The target is a YheU family protein from *Geomonas*, or possibly one domain of it.

Target sequence: MIRQLDETDDLEMVDVPYDRLNTETLRSVISEFVTRDWDEMGFYHYTLDEKTDQVMAQLKSGKAKLVFDPLTNSCNIIPVT

Starting antibody Fv, with each chain numbered sequentially: VH: QVQLVESGPGLVQPSQSLSITCTVSGFSLTSNSVHWVRQSPGKGLEWLGVINELGIPDYNAAFISRLSITKDNSKSQVFFKMNSLQPNDTAVYYCDRSSPGIPAMDYWGQGTLVTVSA VL: DVLMTQSPLSLPVSLGDQASISCRSSQTILSSSGNIYLEWYLQKPGQSPKLLIYKVSNRFYGVPDRFSGSGSGTDFTLKISRVEAEDLGVYYCFQRNDLSSTFGGGTKLEIK

Modelled complex:
């Protein structure tokens, strides 16, 4: 008997409202994201704090959103179209 | 088919600003970055800057005071603006793509020649 | 600022020859990620540059295996095991690190 195994492990990105996190936690999440993608995001002239501030501004303006990726068990920051 | 097409003014007077639009197709600006490179007989190839997936730019230090890169994701367009042009800014200007999977300039536009009058 | 010096400036060959192109940096190339972002591009007459090699030795899609990249520190090499007519043009190396992104001056591969 072919049983289709439980497909509830389909792991979609989960929106995380950035303003539900306290400031310290939010900055930590952003800093981890920035560190992970340092070279590939082209952040040549900025300190970690400056890069973190830039991403924070994108979240506050609604140009980016915070998501949780269950496949990698990490938070990502992706653009809003 | 991944494609990038630069559209610029061709001729610019000294001290004026240069604006070039890069129109992309076959990929999304929300998952790819776009770089700018120019090529001139006197200086060869020069990397000018990049705008990433989040809309955050970074610039070559030699150009940072006069260069601005922005984009409109919904129009699939990247905008290059450089102020205070001089004759030695005469070059072919390229936009090109990079992605996290292959972090290199893998697809280039055909380039647009910009001539700054002597 | 990292200076990239290519040699030779011009490399005349016969078809079927092996070719070797050198790219040297003024300082060790290493990013904060631990990667070496050293790339090779080919520009044929009247065309835009095309990516051949990224991260020192990885061939881009569609690039024949007669192309190979190698090197570390400050010395990098592109080799073409058997030159074909479609390989003629100008080869550029390119580096990027945390502070700068720099092209070499180019090497013209041409028929003797």
């Amino acid at each position: 008997m072919i049983r289709q195994l439980d497909e509830t492990d389909d792991l979609e990105m989960v929106d995380v409202p950035y303003d539900r996190l306290n400031t310290e936690t939010l900055r930590s999440v952003i800093s981890e994201f920035v560190t992970r993608d340092w070279d590939e995001m082209g952040f040549y002239h900025y300190t970690l704090d400056e890069k973190t501030d830039q991403v924070m501004a994108q979240l506050k303006s609604g140009k980016a959103k915070l998501v949780f990726d269950p496949l990698t068990n990490s938070c990502n920051i992706i653009p809003v179209t | 088919q991944v494609q990038l097409v630069e559209s610029g003014p061709g001729l610019v007077q000294p001290s004026q600003s240069l604006s070039i639009t890069c129109t992309v197709s076959g990929f999304s600006l929300t998952s790819n970055s776009v770089h700018w490179v120019r090529q001139s007989p006197g200086k060869g190839l020069e990397w000018l800057g990049v705008i990433n997936e989040l809309g955050i730019p970074d610039y070559n230090a030699a150009f940072i005071s006069r260069l601005s890169i922005t984009k409109d994701n919904s129009k699939s367009q990247v905008f290059f603006k450089m102020n205070s042009l001089q004759p030695n800014d005469t070059a072919v200007y390229y936009c090109d793509r990079s992605s996290p999977g292959i972090p290199a300039m893998d697809y280039w536009g055909q380039g647009t020649l910009v001539t700054v009058s002597a | 600022d990292v200076l990239m010096t290519q040699s030779p400036l011009s490399l005349p060959v016969s078809l079927g020859d092996q070719a070797s192109i050198s790219c040297r940096s003024s300082q060790t190339i290493l990013s904060s990620s631990g990667n070496i972002y050293l790339e090779w591009y080919l520009q044929k007459p009247g065309q835009s540059p095309k990516l051949l090699i990224y991260k020192v030795s990885n061939r881009f899609y569609g690039v024949p295996d007669r192309f190979s990249g190698s090197g570390s520190g400050t010395d990098f090499t592109l080799k073409i095991s058997r030159v074909e007519a479609e390989d003629l043009g100008v080869y550029y190396c390119f580096q990027r690190n945390d502070l700068s992104s720099t092209f070499g001056g180019g090497t013209k591969l041409e028929i003797k």

All structures and changes in binding described here are computed predictions, not measurements.

The first variant, H:Pro100→Arg/L:Asn97→Ser, raises predicted affinity (H: and L: mark the antibody's heavy and light chains, and unprefixed residues belong to the target). In CDR-H3, the proline only grazes Glu40, whereas the arginine forms a salt bridge with Asp37 on the same acidic helical stretch. Position L:97 in CDR-L3 stays at the edge of Tyr44. The charge pairing is the likelier source of the gain, although the mutations are not separated. This variant becomes the parent, the best design so far and the basis for the next comparison.

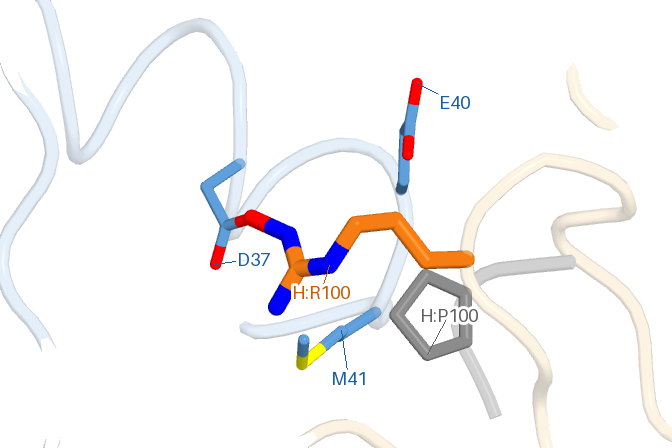
H:Pro100→Arg beside Asp37, Glu40 and Met41, with the old side chain in gray, the new one in orange and target residues in blue. Dashes in these pictures mark polar contacts in a single prediction; some don't hold up in repeat predictions, and the text doesn't count them.

H:Glu53→Tyr is predicted to stabilize the complex. The CDR-H2 glutamate packs against Met41 but places a negative charge near Asp37. Tyrosine instead hydrogen-bonds to Asp37 and packs against Glu40, so the benefit plausibly comes from exchanging repulsion for a polar bond. The mutation is carried forward.

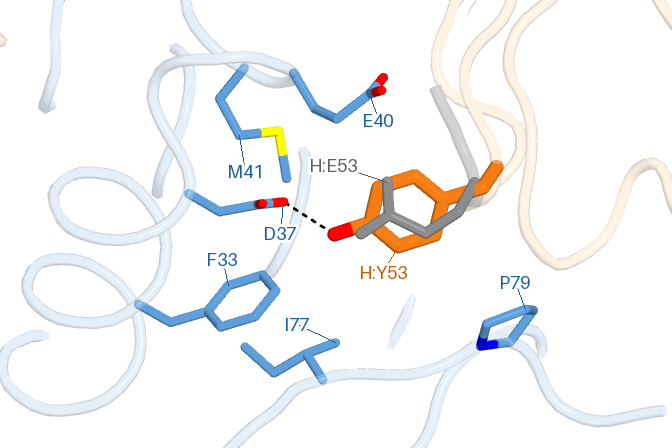
H:Glu53→Tyr with Phe33, Asp37, Glu40 and Met41.

H:Ile51→Ser/H:Ala104→Leu is expected to hurt. H:Ile51 in CDR-H2 scarcely reaches Tyr44, and neither new side chain holds a contact with the target. Bonds to Asp39 and Glu40 are reshuffled elsewhere, but the contacts offer no clear explanation. The parent is retained.

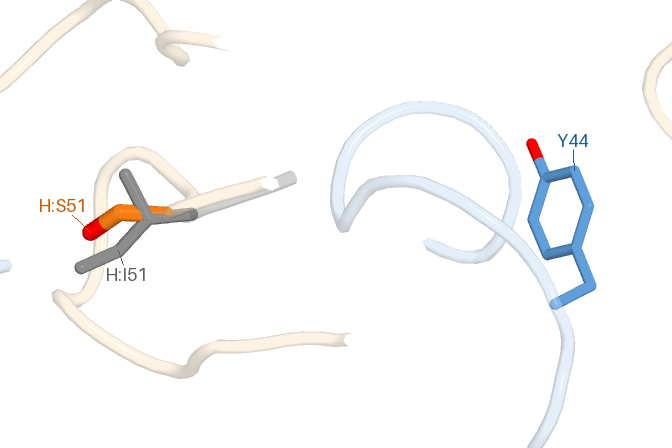
H:Ile51→Ser with Tyr44.

With L:Arg96→Lys, predicted affinity is essentially unchanged. The CDR-L3 arginine hydrogen-bonds to the backbone of Asp39 and packs against Phe43, while lysine rests against Tyr44. That backbone bond therefore appears dispensable, and the parent stays as it is.

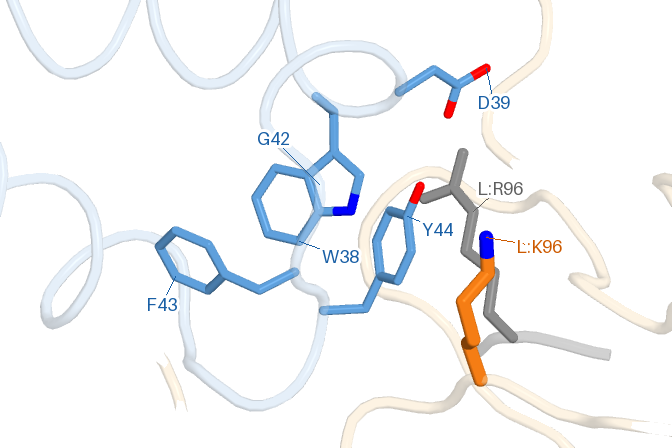
L:Arg96→Lys with Asp39, Phe43 and Tyr44.

L:Ser32→Ile/L:Tyr37→His/L:Arg96→Lys is computed to be favorable. In CDR-L1, isoleucine offers Trp38 a more hydrophobic surface than serine does. Histidine preserves the tyrosine's hydrogen bond to Asp39 and trades packing on Trp38 for Phe43, which L:Lys96 also touches. In CDR-H2, H:Asn52 and H:Asp58 gain bonds to the backbones of Met41 and Tyr44, respectively. Since the lysine alone is neutral, the CDR-L1 changes probably contribute, and all three mutations enter the parent.

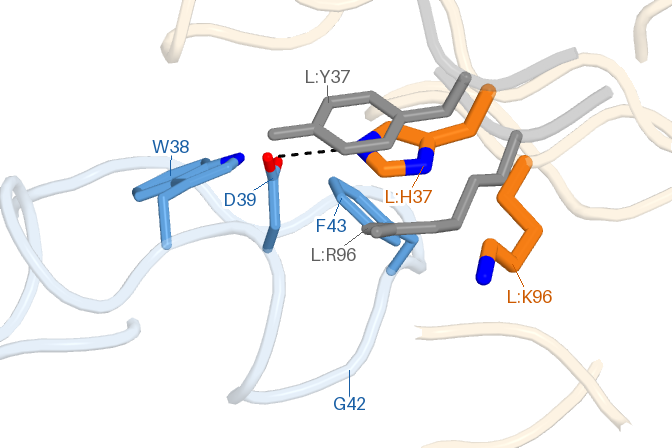
L:Tyr37→His and L:Arg96→Lys with Trp38, Asp39 and Phe43.

Predicted affinity falls sharply with H:Tyr53→Leu/H:Gly101→Leu. H:Leu53 cannot hydrogen-bond to Asp37 and only brushes Met41 and Pro79. In CDR-H3, the backbone bond from H:Gly101 to Glu40 disappears, as does the packing of H:Pro103 on Asp39. Either mutation could be responsible, since both remove polar contacts with the acidic helix. Neither is kept.

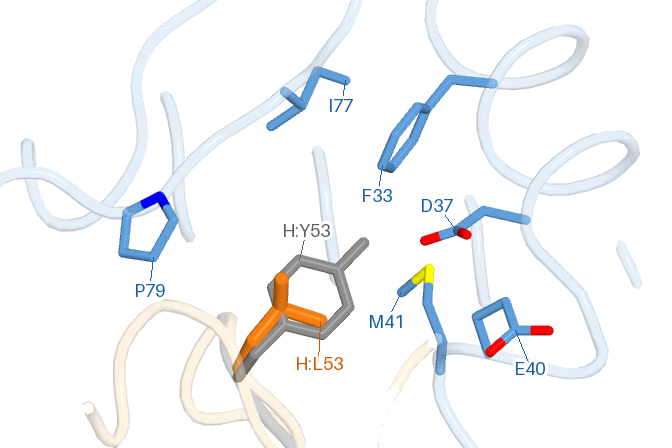
H:Tyr53→Leu with Asp37, Glu40, Met41 and Pro79.

H:Tyr53→Gln/H:Ile56→Val/H:Asp58→Tyr/L:Ser97→Gly is predicted to destabilize the complex severely. In the parent, the three CDR-H2 residues span much of the site: H:Tyr53 meets Asp37, H:Ile56 packs on Gln54, Val55 and Gln58, and H:Asp58 engages Tyr44 and Tyr46. The variant cannot be placed reliably on the target, so its contacts are unknown, and it is discarded.

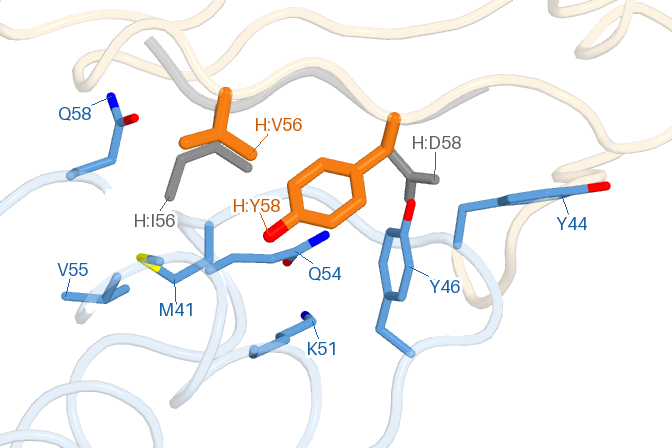
H:Asp58→Tyr and H:Ile56→Val, laid onto the parent's pose, with Tyr44, Tyr46, Gln54, Val55 and Gln58.

H:Asp58→Leu alone is computed to be strongly unfavorable. Aspartate hydrogen-bonds to the backbone of Tyr44 and packs against Tyr44 and Tyr46. Leucine, similar in size but nonpolar, ends up against Trp38, which suggests a shifted binding mode. A polar group here seems to hold the antibody in register with the target's loop, and the parent keeps its aspartate.

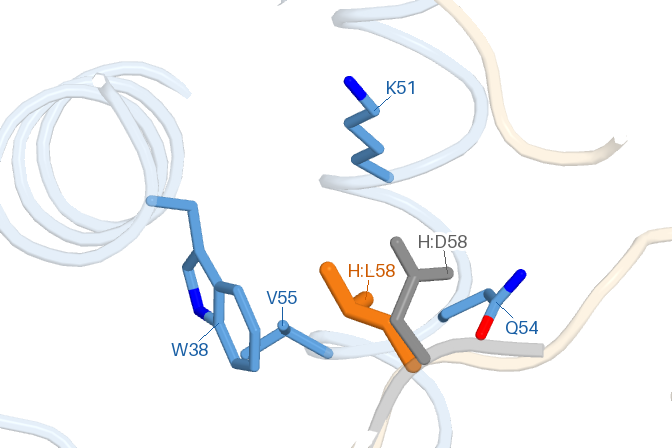
H:Asp58→Leu, with the parent laid onto the new pose, near Trp38, Lys51, Gln54 and Val55.

L:Ile32→Arg makes little difference to predicted affinity. Arginine still packs against Trp38, presumably through its aliphatic stem, and also reaches Leu48. The position evidently tolerates quite different side chains, and isoleucine remains in the parent.

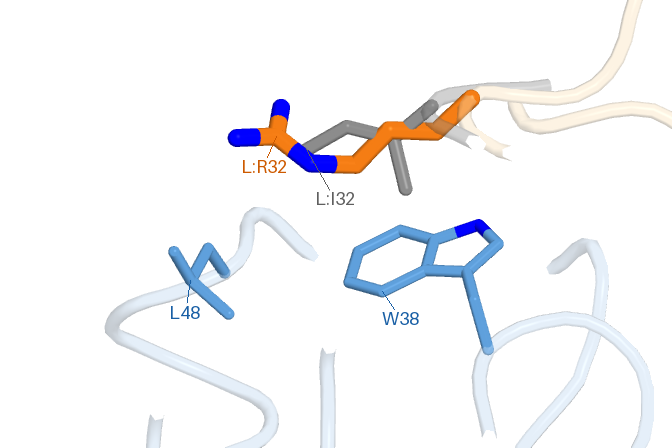
L:Ile32→Arg with Trp38 and Leu48.

H:Asp58→Val/L:Ser33→Phe/L:Leu99→Ser is expected to hurt considerably. Valine cannot reproduce the aspartate's bond to the Tyr44 backbone, and phenylalanine lacks the hydroxyl that L:Ser33 in CDR-L1 can offer Asp39. L:Leu99 in CDR-L3 is peripheral in the parent. The lost polar groups are plausible causes, but the model finds no dependable arrangement to inspect, and the variant is dropped.

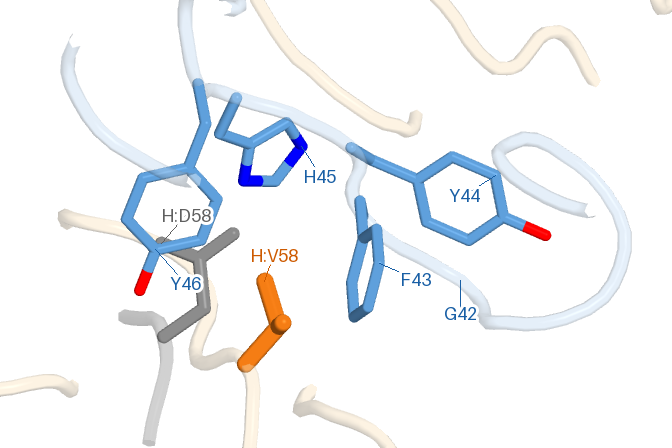
H:Asp58→Val with Tyr44, His45 and Tyr46.

For H:Asp58→Phe/L:Ile32→Tyr/L:Asn35→Val/L:Leu99→His, predicted affinity falls steeply. H:Phe58 packs against Met41, Gly42, Tyr46 and Gln54 but loses the bond to Tyr44, while L:Val35 in CDR-L1 gives up the asparagine's bond to Asp39. L:Tyr32 retains Trp38 and adds Thr35, and L:His99 remains marginal. Bonds from H:Asn52 to Met41 and H:Gly101 to Glu40 also vanish. Added packing apparently does not compensate, so the parent stands.

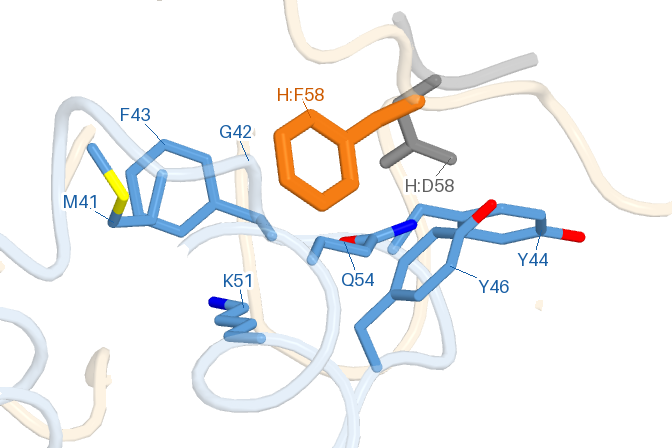
H:Asp58→Phe with Met41, Gly42, Tyr44, Tyr46 and Gln54.

H:Asp58→Leu/H:Arg100→His/L:Asn35→Asp is computed to be highly unfavorable. The leucine is already costly by itself. In addition, a shorter and mostly neutral histidine replaces the salt-bridge partner of Asp37, and a carboxylate replaces a hydrogen-bonding partner of Asp39. No credible complex emerges, so these further penalties remain conjecture, and the mutations are set aside.

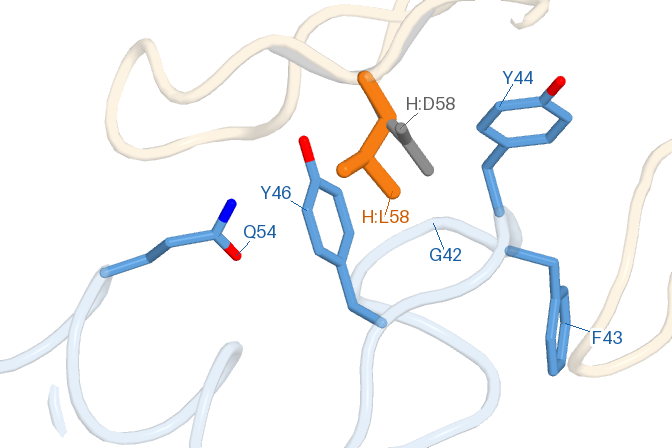
H:Asp58→Leu, laid onto the parent's pose, with Phe43, Tyr44 and Tyr46.

H:Ile56→His/L:Asn35→Lys/L:Lys96→Leu is predicted to destabilize the complex markedly. Histidine keeps Gln54 and gains Phe43 but loses the isoleucine's packing on Val55 and Gln58. L:Lys35 hardly reaches Asp39 despite its complementary charge, and position L:96 moves from Phe43 to Tyr44. H:Asp58 also loses its bond to the Tyr44 backbone. Charge alone seems insufficient without suitable geometry, and the parent is unchanged.

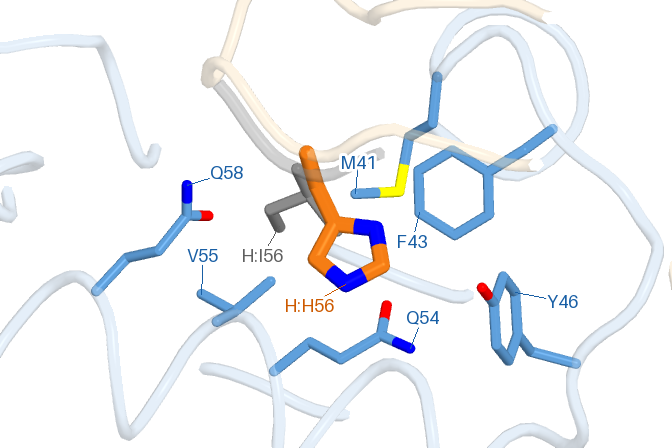
H:Ile56→His with Phe43, Gln54, Val55 and Gln58.

A large fall in predicted affinity follows H:Ser33→Phe/L:Asn35→Met/L:His37→Phe/L:Ser97→Tyr. Both L:Asn35 and L:His37 hydrogen-bond to Asp39 in the parent, and neither replacement does. L:Phe37 lies against Glu40 instead, while L:Met35 and L:Tyr97 make no lasting contact. In CDR-H1, H:Phe33 reaches Met41. Depriving Asp39 of polar partners is a reasonable explanation, though not an isolated one, and the variant is not adopted.

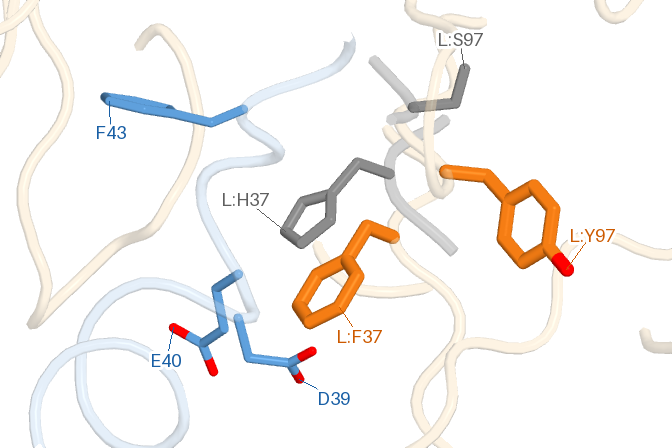
L:His37→Phe and L:Ser97→Tyr with Asp39, Glu40 and Phe43.

H:Ser33→Gly/H:Ser99→Lys/L:Ser33→Asn/L:Ser101→Thr is expected to help. L:Asn33 maintains the hydrogen bond to Asp39, and H:Gly33 gives up only a glancing contact with Glu40. H:Lys99 in CDR-H3 and L:Thr101 in CDR-L3 stay at the fringes of Glu40 and Tyr44, respectively. The contacts do not explain the gain, although added positive charge may suit the acidic surface. This variant becomes the parent.

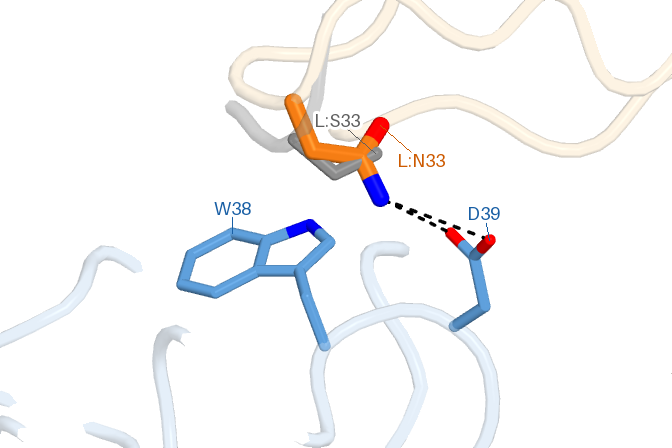
L:Ser33→Asn with Trp38 and Asp39.

Predicted affinity falls with H:Asn52→Ala/H:Tyr53→Arg. Alanine packs on Gly42 but loses the bond to the Met41 backbone. Arginine forms a salt bridge with Asp37 and bonds to the Glu40 backbone, yet forfeits the tyrosine's packing on Ile2, Glu40, Met41 and Pro79. The new charge pair apparently does not offset these losses, and the parent is kept.

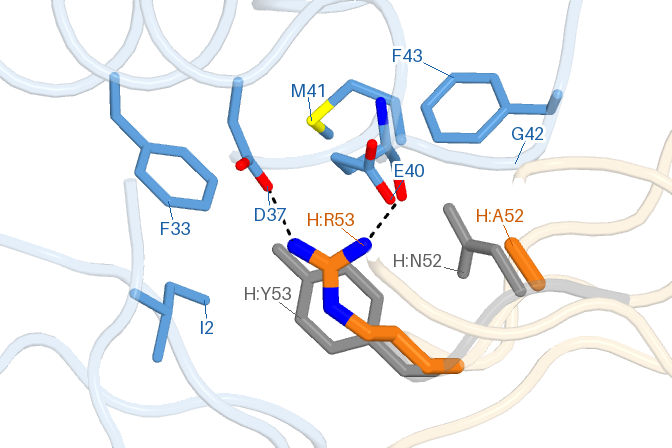
H:Tyr53→Arg and H:Asn52→Ala with Ile2, Asp37, Glu40, Met41 and Gly42.

H:Asn52→Phe/H:Arg100→Tyr/L:Ser97→Val is expected to hurt substantially. H:Phe52 packs against Met41 without bonding to its backbone, and L:Val97 is peripheral. H:Tyr100 packs broadly across Met1, Ile2, Asp37 and Glu40 and hydrogen-bonds to Asp37 and the Ile2 backbone, but the arginine's salt bridge is gone. The loss could arise at either heavy-chain position, and none of the mutations is retained.

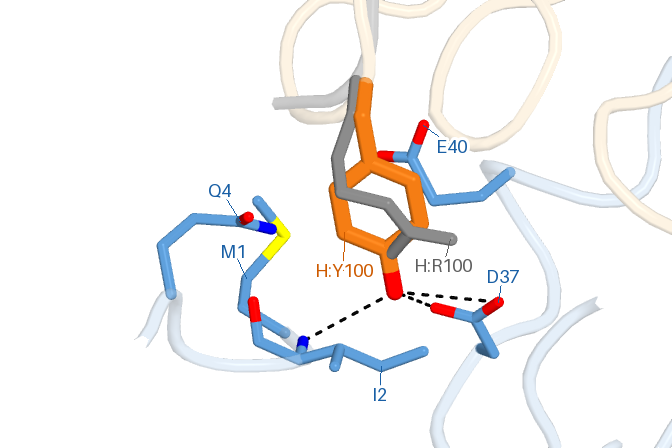
H:Arg100→Tyr with Met1, Ile2, Asp37 and Glu40.

H:Arg100→Gly is predicted to destabilize the complex strongly. The salt bridge with Asp37 and the packing on Ile2 disappear, leaving only a faint contact with Glu40. This single mutation shows how much the modelled complex depends on the arginine, although glycine may also loosen the loop. The parent again stands.

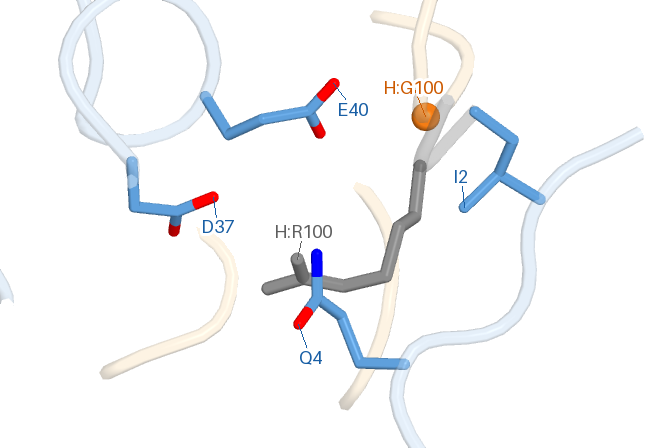
H:Arg100→Gly with Ile2, Asp37 and Glu40.

The best design overall carries H:Ser33→Gly/H:Glu53→Tyr/H:Ser99→Lys/H:Pro100→Arg and L:Ser32→Ile/L:Ser33→Asn/L:Tyr37→His/L:Arg96→Lys/L:Asn97→Ser/L:Ser101→Thr. Its interface is confidently modelled, and its predicted affinity is far above that of the starting antibody.

Final design: VH: QVQLVESGPGLVQPSQSLSITCTVSGFSLTSNGVHWVRQSPGKGLEWLGVINYLGIPDYNAAFISRLSITKDNSKSQVFFKMNSLQPNDTAVYYCDRSKRGIPAMDYWGQGTLVTVSA VL: DVLMTQSPLSLPVSLGDQASISCRSSQTILSINGNIHLEWYLQKPGQSPKLLIYKVSNRFYGVPDRFSGSGSGTDFTLKISRVEAEDLGVYYCFQKSDLSTTFGGGTKLEIK

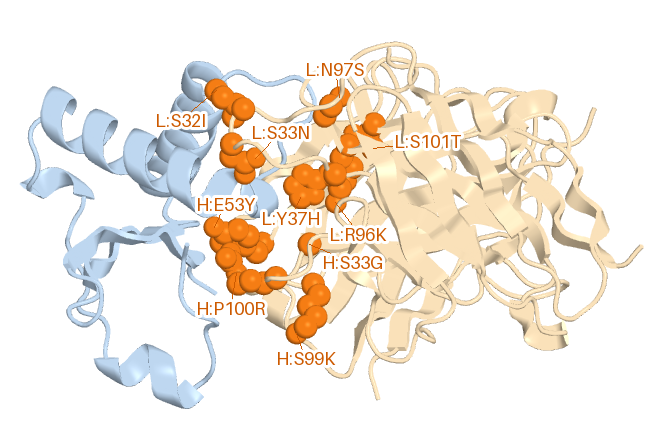
The whole final complex, with the target in pale blue, the antibody in pale orange and the side chains that differ from the start as orange spheres.

The predictions favor a binder that answers the acidic helix from Asp37 to Glu40 with well-placed positive charge and hydrogen bonds. Asp37 is best served by arginine at H:100 and by tyrosine at H:53, which combines a polar tip with a ring for packing. Asp39 appears to want polar partners at L:33, L:35 and L:37, here asparagines and a histidine, though these positions are only changed in combination. The target's backbone is engaged by H:Asn52 at Met41 and H:Gly101 at Glu40.

The loop from Tyr44 to Tyr46 favors aspartate at H:58, which in the final design hydrogen-bonds to His45 and packs on Tyr46. Hydrophobic packing is supplied by H:Leu54 against Ile77, Ile78 and Pro79, by H:Ile56 against Gln54, Val55 and Gln58, and by the framework residue H:Trp47 against Tyr44. There is latitude at L:32, where isoleucine or arginine can cover Trp38, and at L:96, which accepts lysine or arginine.

The predictions argue against placing negative charge beside Asp37, removing the arginine at H:100, or putting a hydrophobic side chain at H:58. More generally, they disfavor exchanging the polar contacts of this interface for nonpolar bulk, even when that bulk touches more of the target.